# Reshaping a Minibinder for Hexulose-6-Phosphate Synthase, One Trial at a Time

## The starting design and how it sat

Our target was hexulose-6-phosphate synthase from Subtercola sp. Z020, or possibly one domain of it. The binder was a helical miniprotein of 88 residues.

Target sequence: MSDENADTHLSPHHRDTLEKILSHPVSHNVEWSSARKLLEAAGEVTVRHDGKMVVTLGGETEVFEDFGRKDLDTQQIVDLRRMLHAAGYGRTD

Starting binder sequence: HSLKEKIREAMKDLIKKFKKEAKKELKKNPEKKEYFKITQLEFEYLAKKPDLGFFKHTMEDAKAVSPKVYKKLEKHSKKILKLLEKLQ

Predicted structure:
Amino acid sequence: MSDENADTHLSPHHRDTLEKILSHPVSHNVEWSSARKLLEAAGEVTVRHDGKMVVTLGGETEVFEDFGRKDLDTQQIVDLRRMLHAAGYGRTD
Amino acid sequence: HSLKEKIREAMKDLIKKFKKEAKKELKKNPEKKEYFKITQLEFEYLAKKPDLGFFKHTMEDAKAVSPKVYKKLEKHSKKILKLLEKLQ
């Protein structure tokens, strides 16, 4: 599937979350409830029986823990920024 | 040395310079700690998996967090940008 059409699939709420994750400087108040909805819209999200979240996006797969917290932690933000960029979001080329 | 190896070495130099300058700024501006940690992690990823677009993205982060630190990285960043453009 073409990554170049990903933004046209997103709701206004998803786009707000995307901009927040990819902002310069990064926002440290990115809520998991919003990020999960974005990831479900942009990729695939599966919660394993052990309580870990598996996200596949742009050919990348990452496993997230502790997604019941209100906000993403630092490493989670970095991982999401990498995945979203790999999927074609936030490109400035 | 291969192009990817040249980029890795240049990224290591940039990361070393970034850590030094960020440490200096954190003495006066400790609230930037999380922002600098994010920028460092992104540079470390780029050293392993070079990407022109993500490098530009990470340099914009550094600039937004600290124009002073960004300025100290200009020479390193110009070298890396030239190498990454060749990788494309």

Helices 2 and 3 of the binder did nearly all the work. On the target they met a helix running through T74, V78, R81, R82 and H85, and a loop nearby containing H24, P25 and V26.

From helix 2, the binder's E34 hydrogen-bonded to T74, I38 and L41 packed against V78, and E42 formed a salt bridge with R81. Y35 reached the loop, while Y45 lay against R82. From helix 3, F54 packed on R81, R82 and H85, H57 touched L22, H24 and R81, and D61 engaged H24 and R81. A64 sat close to H24 and P25.

Nobody measured binding here: every structure and every outcome in this talk was computed by a structure prediction model. In each trial we compare a variant with the parent sequence, meaning the best design up to that moment.

## Trial 1: Y35E and E42D

The first trial changed two residues on helix 2. Y35 packed on the target's P25, V26 and H28 and hydrogen-bonded to H28. E42 held its salt bridge with R81.

Predicted binding was much weaker, and the model could not settle on a way of docking the variant, so there are no new contacts to interpret. Aspartate keeps glutamate's charge on a shorter side chain, which may have reached R81 less well. The trial cannot separate that from the effect of Y35E. The parent sequence was unchanged.

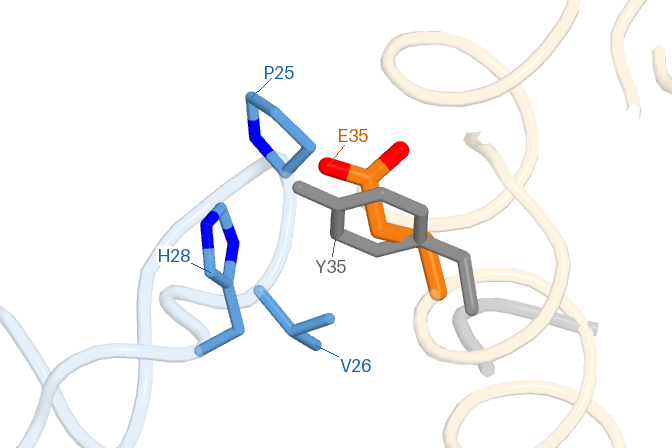
Close-up of Y35E with the target's P25, V26 and H28; the old side chain is gray, the new one orange and the target's residues blue. In every panel, a dashed line is a polar contact in that particular model; some don't hold up in repeat predictions, and the text doesn't count them.

## Trial 2: Y35D and D61M

Y35 was substituted again, this time together with D61 on helix 3, which hydrogen-bonded to the target's H24 and formed a salt bridge with R81.

Predicted affinity was much higher. D35 made only slight contact with P25, V26 and H28, while M61 packed on H24 and P25. Nearby, the binder's E34 gained a hydrogen bond and packing to H28. There were losses too: I38 left T74, K49 lost its salt bridge with the target's E60, and H57 lost its hydrogen bond to H24. Methionine's nonpolar side chain may suit the loop, but the two substitutions arrived together and neither can claim the gain. Both D35 and M61 passed into the new parent sequence.

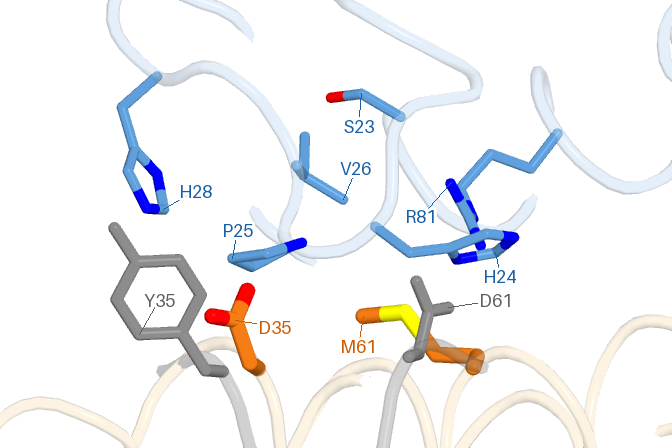
Close-up of D61M and Y35D with the target's S23, H24, P25, V26, H28 and R81.

## Trial 3: H57F

In this parent, H57 packed on the target's H24 and H85 and hydrogen-bonded to R81. The substitution exchanged one aromatic ring for a larger, nonpolar one.

The calculation favored it: predicted binding was stronger. F57 packed on L22, H24, R81 and H85, giving up the hydrogen bond for broader contact. A likely reason is that a nonpolar ring fills this site better than a polar one. F57 joined D35 and M61 in the parent sequence.

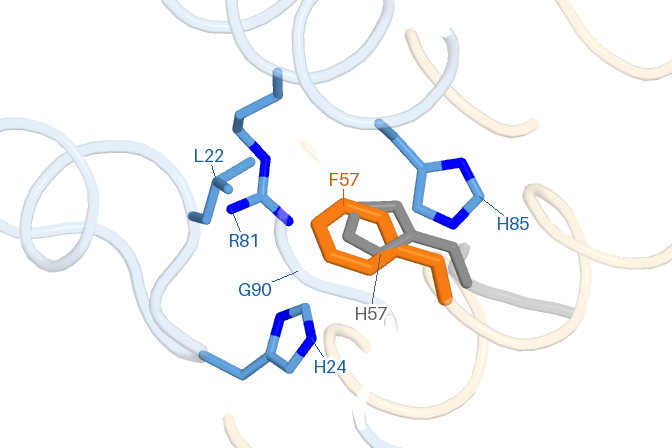
Close-up of H57F with the target's L22, H24, R81, H85 and G90.

## Trial 4: E42S and F57L

Here E42, which packed on V78 and paired with R81, became serine, and F57, in contact with L22, H24, R81 and H85, became leucine.

Predicted affinity was much lower. S42 hardly met V78 and had no salt bridge; L57 kept only H85. Around them, F54 lost its packing on H85 and M61 lost P25. D35 exchanged its hydrogen bond to H28 for one to the backbone of V26, and both D35 and E34 packed on V26. Serine has no charge to offer R81 and leucine has no ring, so either change could have hurt. The parent sequence stood.

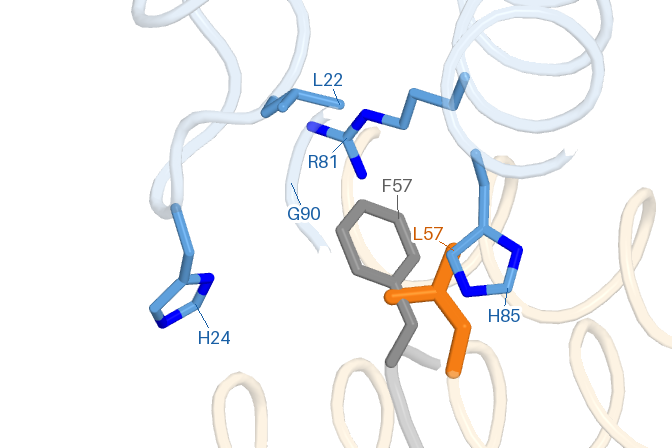
Close-up of F57L with the target's L22, H24, R81, H85 and G90.

## Trial 5: E34T and E42D

Both substitutions fell on helix 2. E34 packed on the target's H28 and T74 and hydrogen-bonded to T74. E42 packed on V78 and held the salt bridge with R81.

The pair was strongly disfavored by the calculation, and again no dependable docked arrangement emerged. Both new side chains are shorter than glutamate, which may have weakened their reach to the target. E42D had now appeared in two failing pairs, but never alone, so its own cost remained uncertain. The parent sequence carried on.

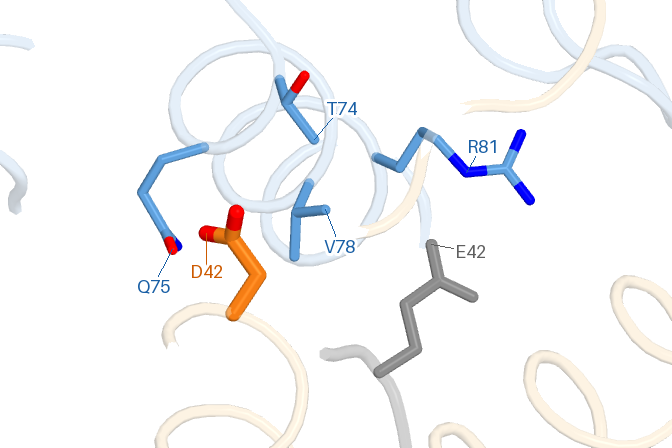
Close-up of E42D, with the variant laid onto the earlier design's pose, and the target's T74, Q75, V78 and R81.

## Trial 6: F57H and A64L

F57 packed on L22, H24, R81 and H85; A64, farther along helix 3, packed on H24. One substitution restored the original histidine, and the other enlarged a small side chain.

Predicted binding was much weaker, with no reliable placement on the target. There is a useful comparison here. F57H alone would recreate the parent of trial 3, which did dock in the model. The added leucine is therefore the likely source of the collapse, perhaps because its bulk did not fit near H24. Neither substitution was kept.

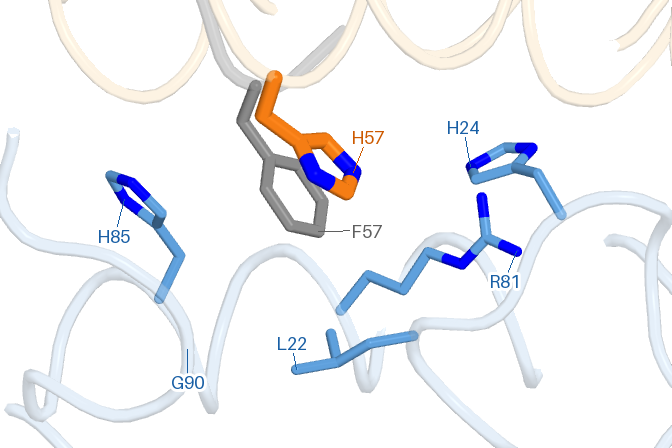
Close-up of F57H with the target's L22, H24, R81, H85 and G90.

## Trial 7: F57Y

This trial kept the ring at position 57 and added a hydroxyl group. The parent's F57 packed on L22, H24, R81 and H85.

Predicted affinity was much lower. Y57 hydrogen-bonded to the backbone of L22 and still packed on R81 and H85, but its packing on L22 and H24 was gone. M61 also lost H24 and P25, while D35 and E34 shifted toward V26, with D35 giving up its hydrogen bond to H28. The added polarity probably suited this mostly packed site poorly, and one new hydrogen bond did not make up for it. F57 stayed.

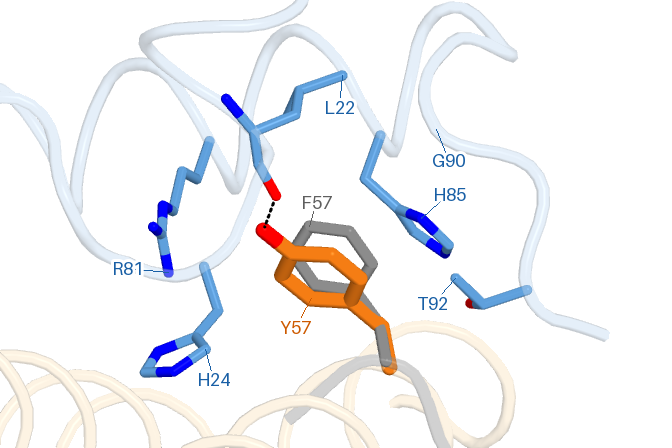
Close-up of F57Y with the target's L22, H24, R81, H85, G90 and T92.

## Trial 8: I38S

I38, on helix 2, packed on the target's V26 and V78. Serine put a small polar side chain in its place.

The model returned much weaker predicted binding. S38 made only glancing contact with V26, T74, V78 and R81. D35 gained packing on P25 and a hydrogen bond to the backbone of V26, and L41 gained Q75, but E34 lost its packing on T74, D35 its bond to H28, and F57 its packing on H24. The simplest inference is that serine is too small and too polar to replace isoleucine between two valines. The parent sequence kept I38.

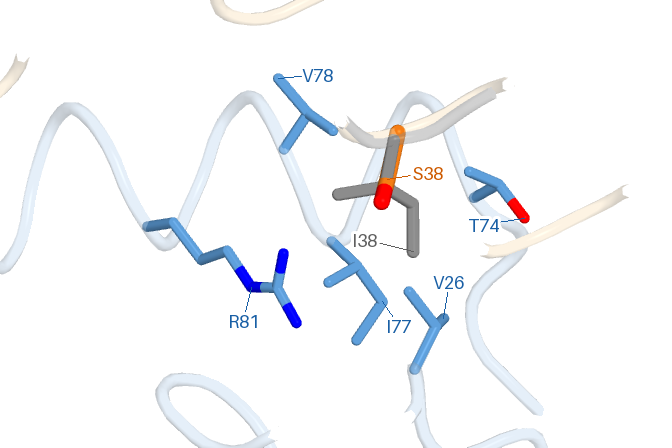
Close-up of I38S with the target's V26, T74, I77, V78 and R81.

## Trial 9: F54E

F54 packed on R82 and H85 of the target. Glutamate might look attractive beside an arginine, since their charges are opposite.

Predicted affinity was lower. E54 hydrogen-bonded to H85 and packed on it, but no salt bridge with R82 appeared and the packing there was lost. F57 also let go of L22. Losing the nonpolar aromatic surface probably cost more than the new hydrogen bond returned. F54 remained.

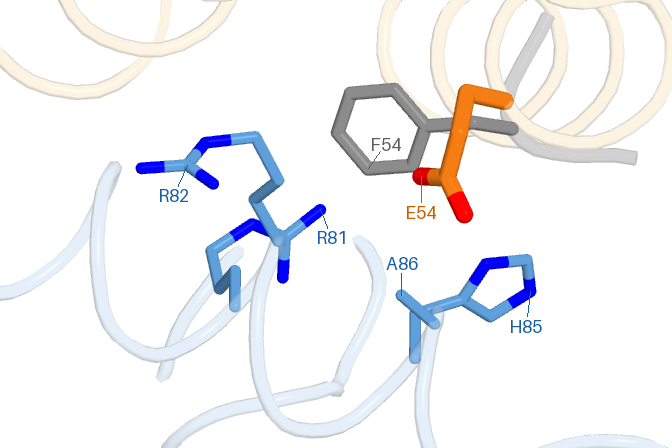
Close-up of F54E with the target's R81, R82, H85 and A86.

## Trial 10: D35L

D35 hydrogen-bonded to H28. Leucine removed both the charge and the ability to make that bond.

Predicted binding was essentially unchanged. L35 packed on P25, and A64 gained packing there too, while E34 lost H28 and I38 lost V26. A nonpolar contact seems to have replaced a polar one at about equal value. With no clear gain, D35 was retained.

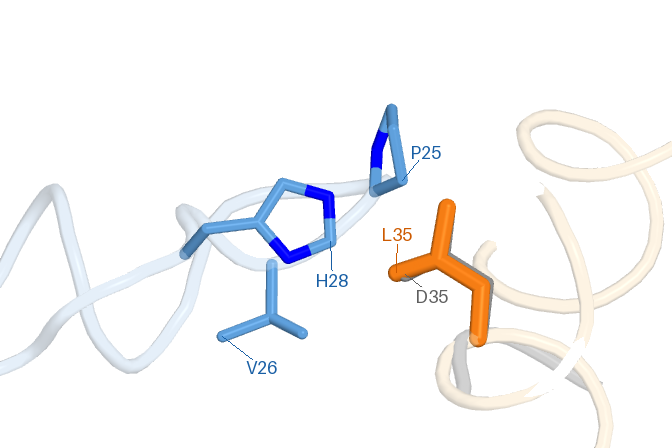
Close-up of D35L with the target's P25, V26 and H28.

## Trial 11: D35E and F54L

D35 contributed its hydrogen bond to H28, and F54 its packing on R82 and H85. The first substitution lengthened an acid; the second removed a ring.

Predicted affinity was much lower. Yet E35 packed on P25 and V26 and hydrogen-bonded to the backbone of V26, and L54 still touched R82 and H85. Elsewhere, K37 lost T74, F57 lost L22 and M61 lost P25. The contacts do not account for so large a drop, and the pair cannot be divided. The parent sequence was unaltered.

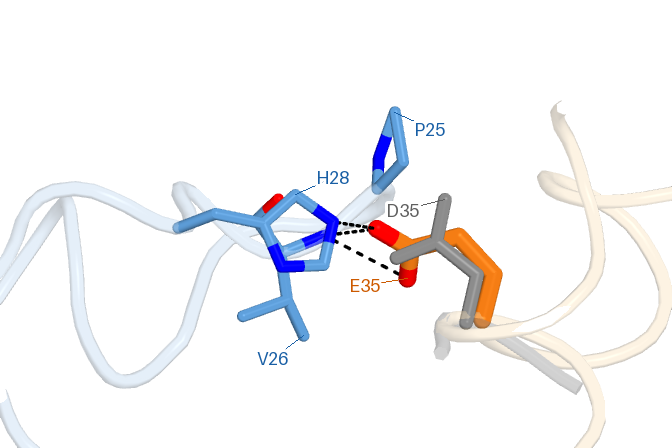
Close-up of D35E with the target's P25, V26 and H28.

## Trial 12: M61D

This substitution restored the original aspartate at position 61, where M61 packed on H24, P25 and V26.

The calculation showed no real difference. D61 hydrogen-bonded to H24, packed on it, and formed a salt bridge with R81. D35 gained P25, while E34 lost its packing on H28 and T74, and I38 lost V26. Charge pairing appears to have offset the lost nonpolar packing. The result also cautions against crediting M61 with the gain in trial 2. M61 stayed in the parent sequence.

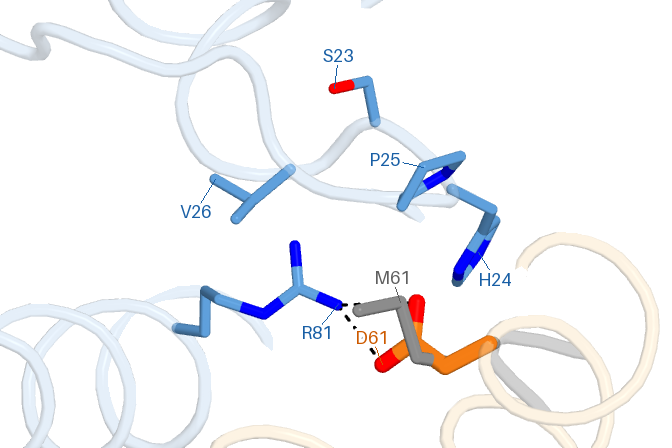
Close-up of M61D with the target's S23, H24, P25, V26 and R81.

## Trial 13: E42H and E60G

E42 packed on V78 and paired with R81. The binder's own E60, on helix 3, packed on H24.

Predicted binding was weaker. H42 still packed on V78, and it both packed on and hydrogen-bonded to R81, but the salt bridge was gone. G60 scarcely met H24. The backbone of F57 gained a hydrogen bond to H24, and K37 lost T74. Histidine cannot supply glutamate's negative charge to R81, which may explain part of the loss; glycine's share is unknown. Both glutamates were kept.

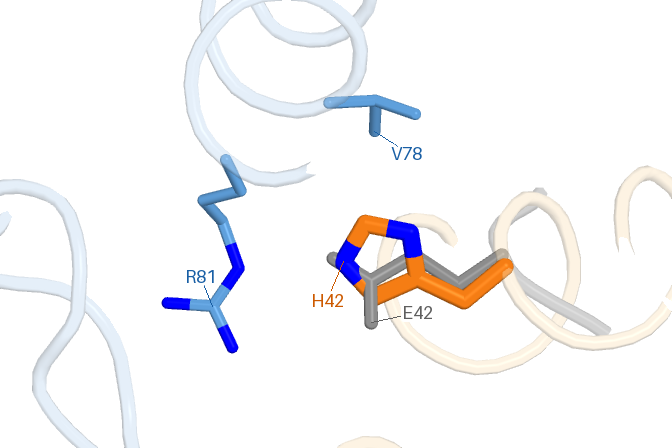
Close-up of E42H with the target's V78 and R81.

## Trial 14: K86E

K86 lies on helix 4, near the end of the chain, and had no steady contact with the target. The substitution reversed its charge.

Predicted affinity was about the same. E86 had no steady target contact either. Small shifts appeared elsewhere: L41 gained Q75, E34 lost its packing on T74, and D35 lost its bond to H28. The position is probably too remote to matter much. K86 stayed.

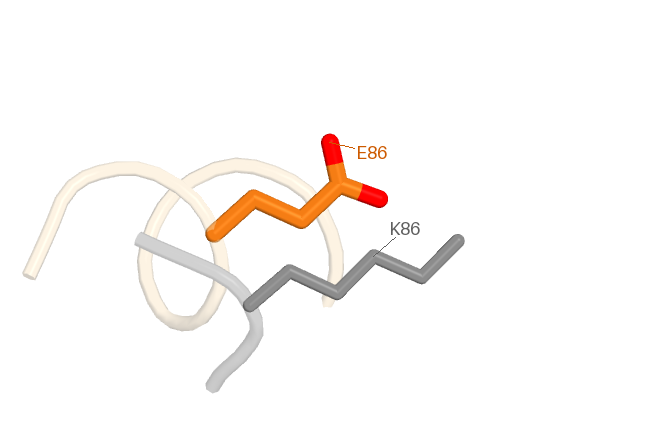
Close-up of K86E, where no target residue is close enough to be drawn.

## Trial 15: D35L and M61F

Leucine returned at position 35, replacing the hydrogen bond to H28, now alongside phenylalanine for M61, which packed on H24, P25 and V26.

The pair was disfavored, with weaker predicted binding. L35 packed on P25, as before. F61 packed on S23, H24 and R81 but no longer on P25 or V26; I38 lost V26 and F57 lost H24. Because D35L alone had been neutral, suspicion falls on the bulky ring at position 61, or on the combination. The parent sequence held.

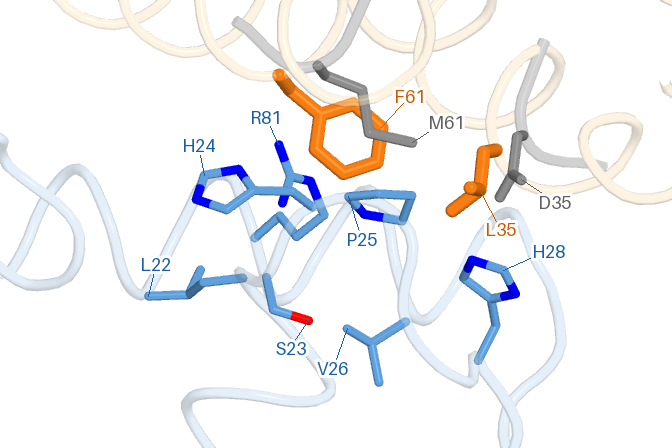
Close-up of M61F and D35L with the target's L22, S23, H24, P25, V26, H28 and R81.

## Trial 16: D35N

Asparagine is close to aspartate in size but carries no charge. The parent's D35 hydrogen-bonded to H28.

Predicted affinity was higher. N35 packed on P25 and V26 and hydrogen-bonded to the backbone of V26. I38 gained R81, L41 gained Q75, and the backbone of F57 gained a hydrogen bond to H24; E34 lost H28. A neutral side chain that can still hydrogen-bond may suit this loop better than a charged one. N35 entered the parent sequence beside F57 and M61.

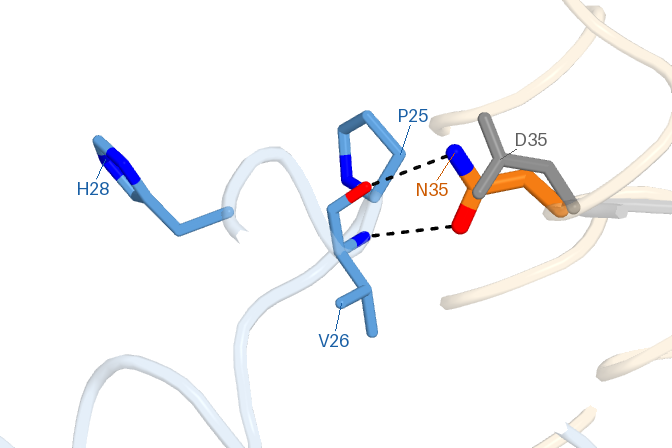
Close-up of D35N with the target's P25, V26 and H28.

## Trial 17: E34T and M61D

E34 packed on and hydrogen-bonded to T74. M61 packed on H24, P25 and R81.

Predicted binding was weaker. T34 barely reached T74. D61 again bonded to and packed on H24 and paired with R81, and the binder's E60 gained H24. However, N35 lost its packing on V26, I38 lost R81, and F57 lost its backbone hydrogen bond. M61D had been neutral in the earlier parent, so the shorter, uncharged threonine is the likelier culprit, though the changed background leaves doubt. Neither substitution was adopted.

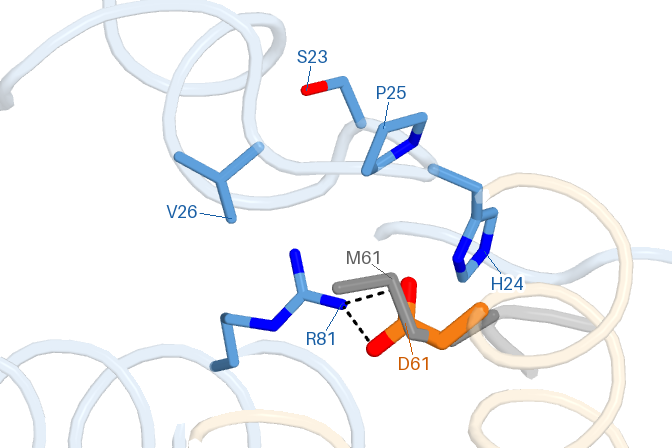
Close-up of M61D with the target's S23, H24, P25, V26 and R81.

## Trial 18: M61E

M61, packed on H24, P25 and R81, was replaced by an acid longer than aspartate.

Predicted affinity was lower, despite an attractive set of contacts. E61 formed a salt bridge with R81, hydrogen bonds to H24 and to the backbone of V26, and packing on P25 and V26; its own backbone also bonded to H24. E34 gained H28 but lost its packing on T74. N35 gained a hydrogen bond to H28 but lost its packing on P25 and V26. Perhaps E61 displaced N35 from the loop, but the contacts alone do not settle it. M61 remained.

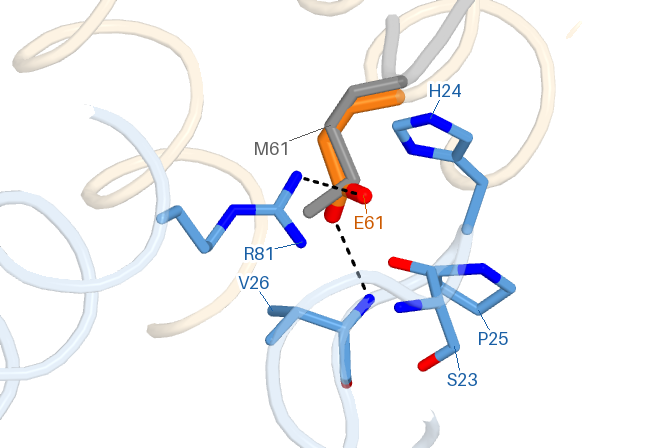
Close-up of M61E with the target's S23, H24, P25, V26 and R81.

## Trial 19: Y45H

Y45, on helix 2, hydrogen-bonded to R82 and packed on it. Histidine is a smaller ring that is also polar.

Predicted binding was effectively the same. H45 kept both the hydrogen bond and the packing, which plausibly explains the neutral result. Y45 was kept.

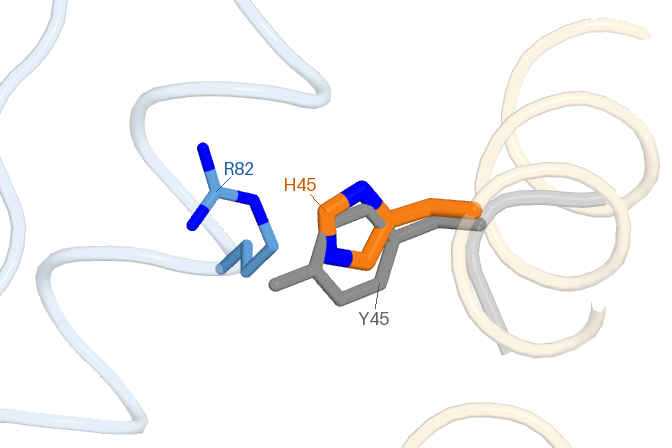
Close-up of Y45H with the target's R82.

## The design we ended with

The best design was therefore the parent from trial 16: the starting sequence with Y35N, H57F and D61M. Its predicted affinity was much higher than that of the start, and its modelled interface was confident.

Final binder sequence: HSLKEKIREAMKDLIKKFKKEAKKELKKNPEKKENFKITQLEFEYLAKKPDLGFFKFTMEMAKAVSPKVYKKLEKHSKKILKLLEKLQ

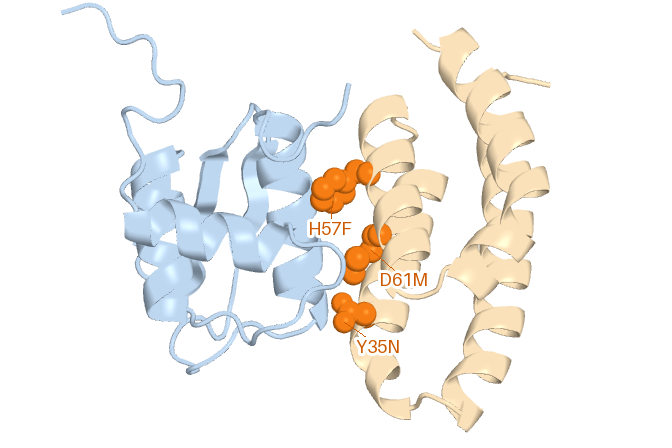
The whole final complex, with the target pale blue, the binder pale orange and the side chains that differ from the start shown as orange spheres.

## What this target wants from a binder

The predictions favor a nonpolar core flanked by well-placed polar groups. Position 57 is the clearest case: phenylalanine against L22, H24, R81 and H85 was preferred to histidine and tyrosine, and leucine fared badly in a pair. Position 38 wants nonpolar bulk near V26 and V78, not serine. Position 54 favors phenylalanine over glutamate beside R82 and H85; leucine there was tested only in a failing pair.

At position 42, keep glutamate facing R81. Aspartate, serine and histidine all accompanied losses, though always with a second substitution. Glutamate at position 34, near T74, deserves similar but equally tentative respect. Position 64 probably needs to stay small.

Near P25 and V26, position 35 favors neutral, polar asparagine; aspartate and leucine were roughly equal to each other and behind it. Position 61 accepted methionine or aspartate about equally in one background, but glutamate was worse and phenylalanine doubtful. Position 45 tolerated either tyrosine or histidine against R82, and position 86 seems free to vary.

Above all, avoid judging a substitution by its new contacts alone. A fresh hydrogen bond or salt bridge often came with weaker predicted binding when packing was lost nearby.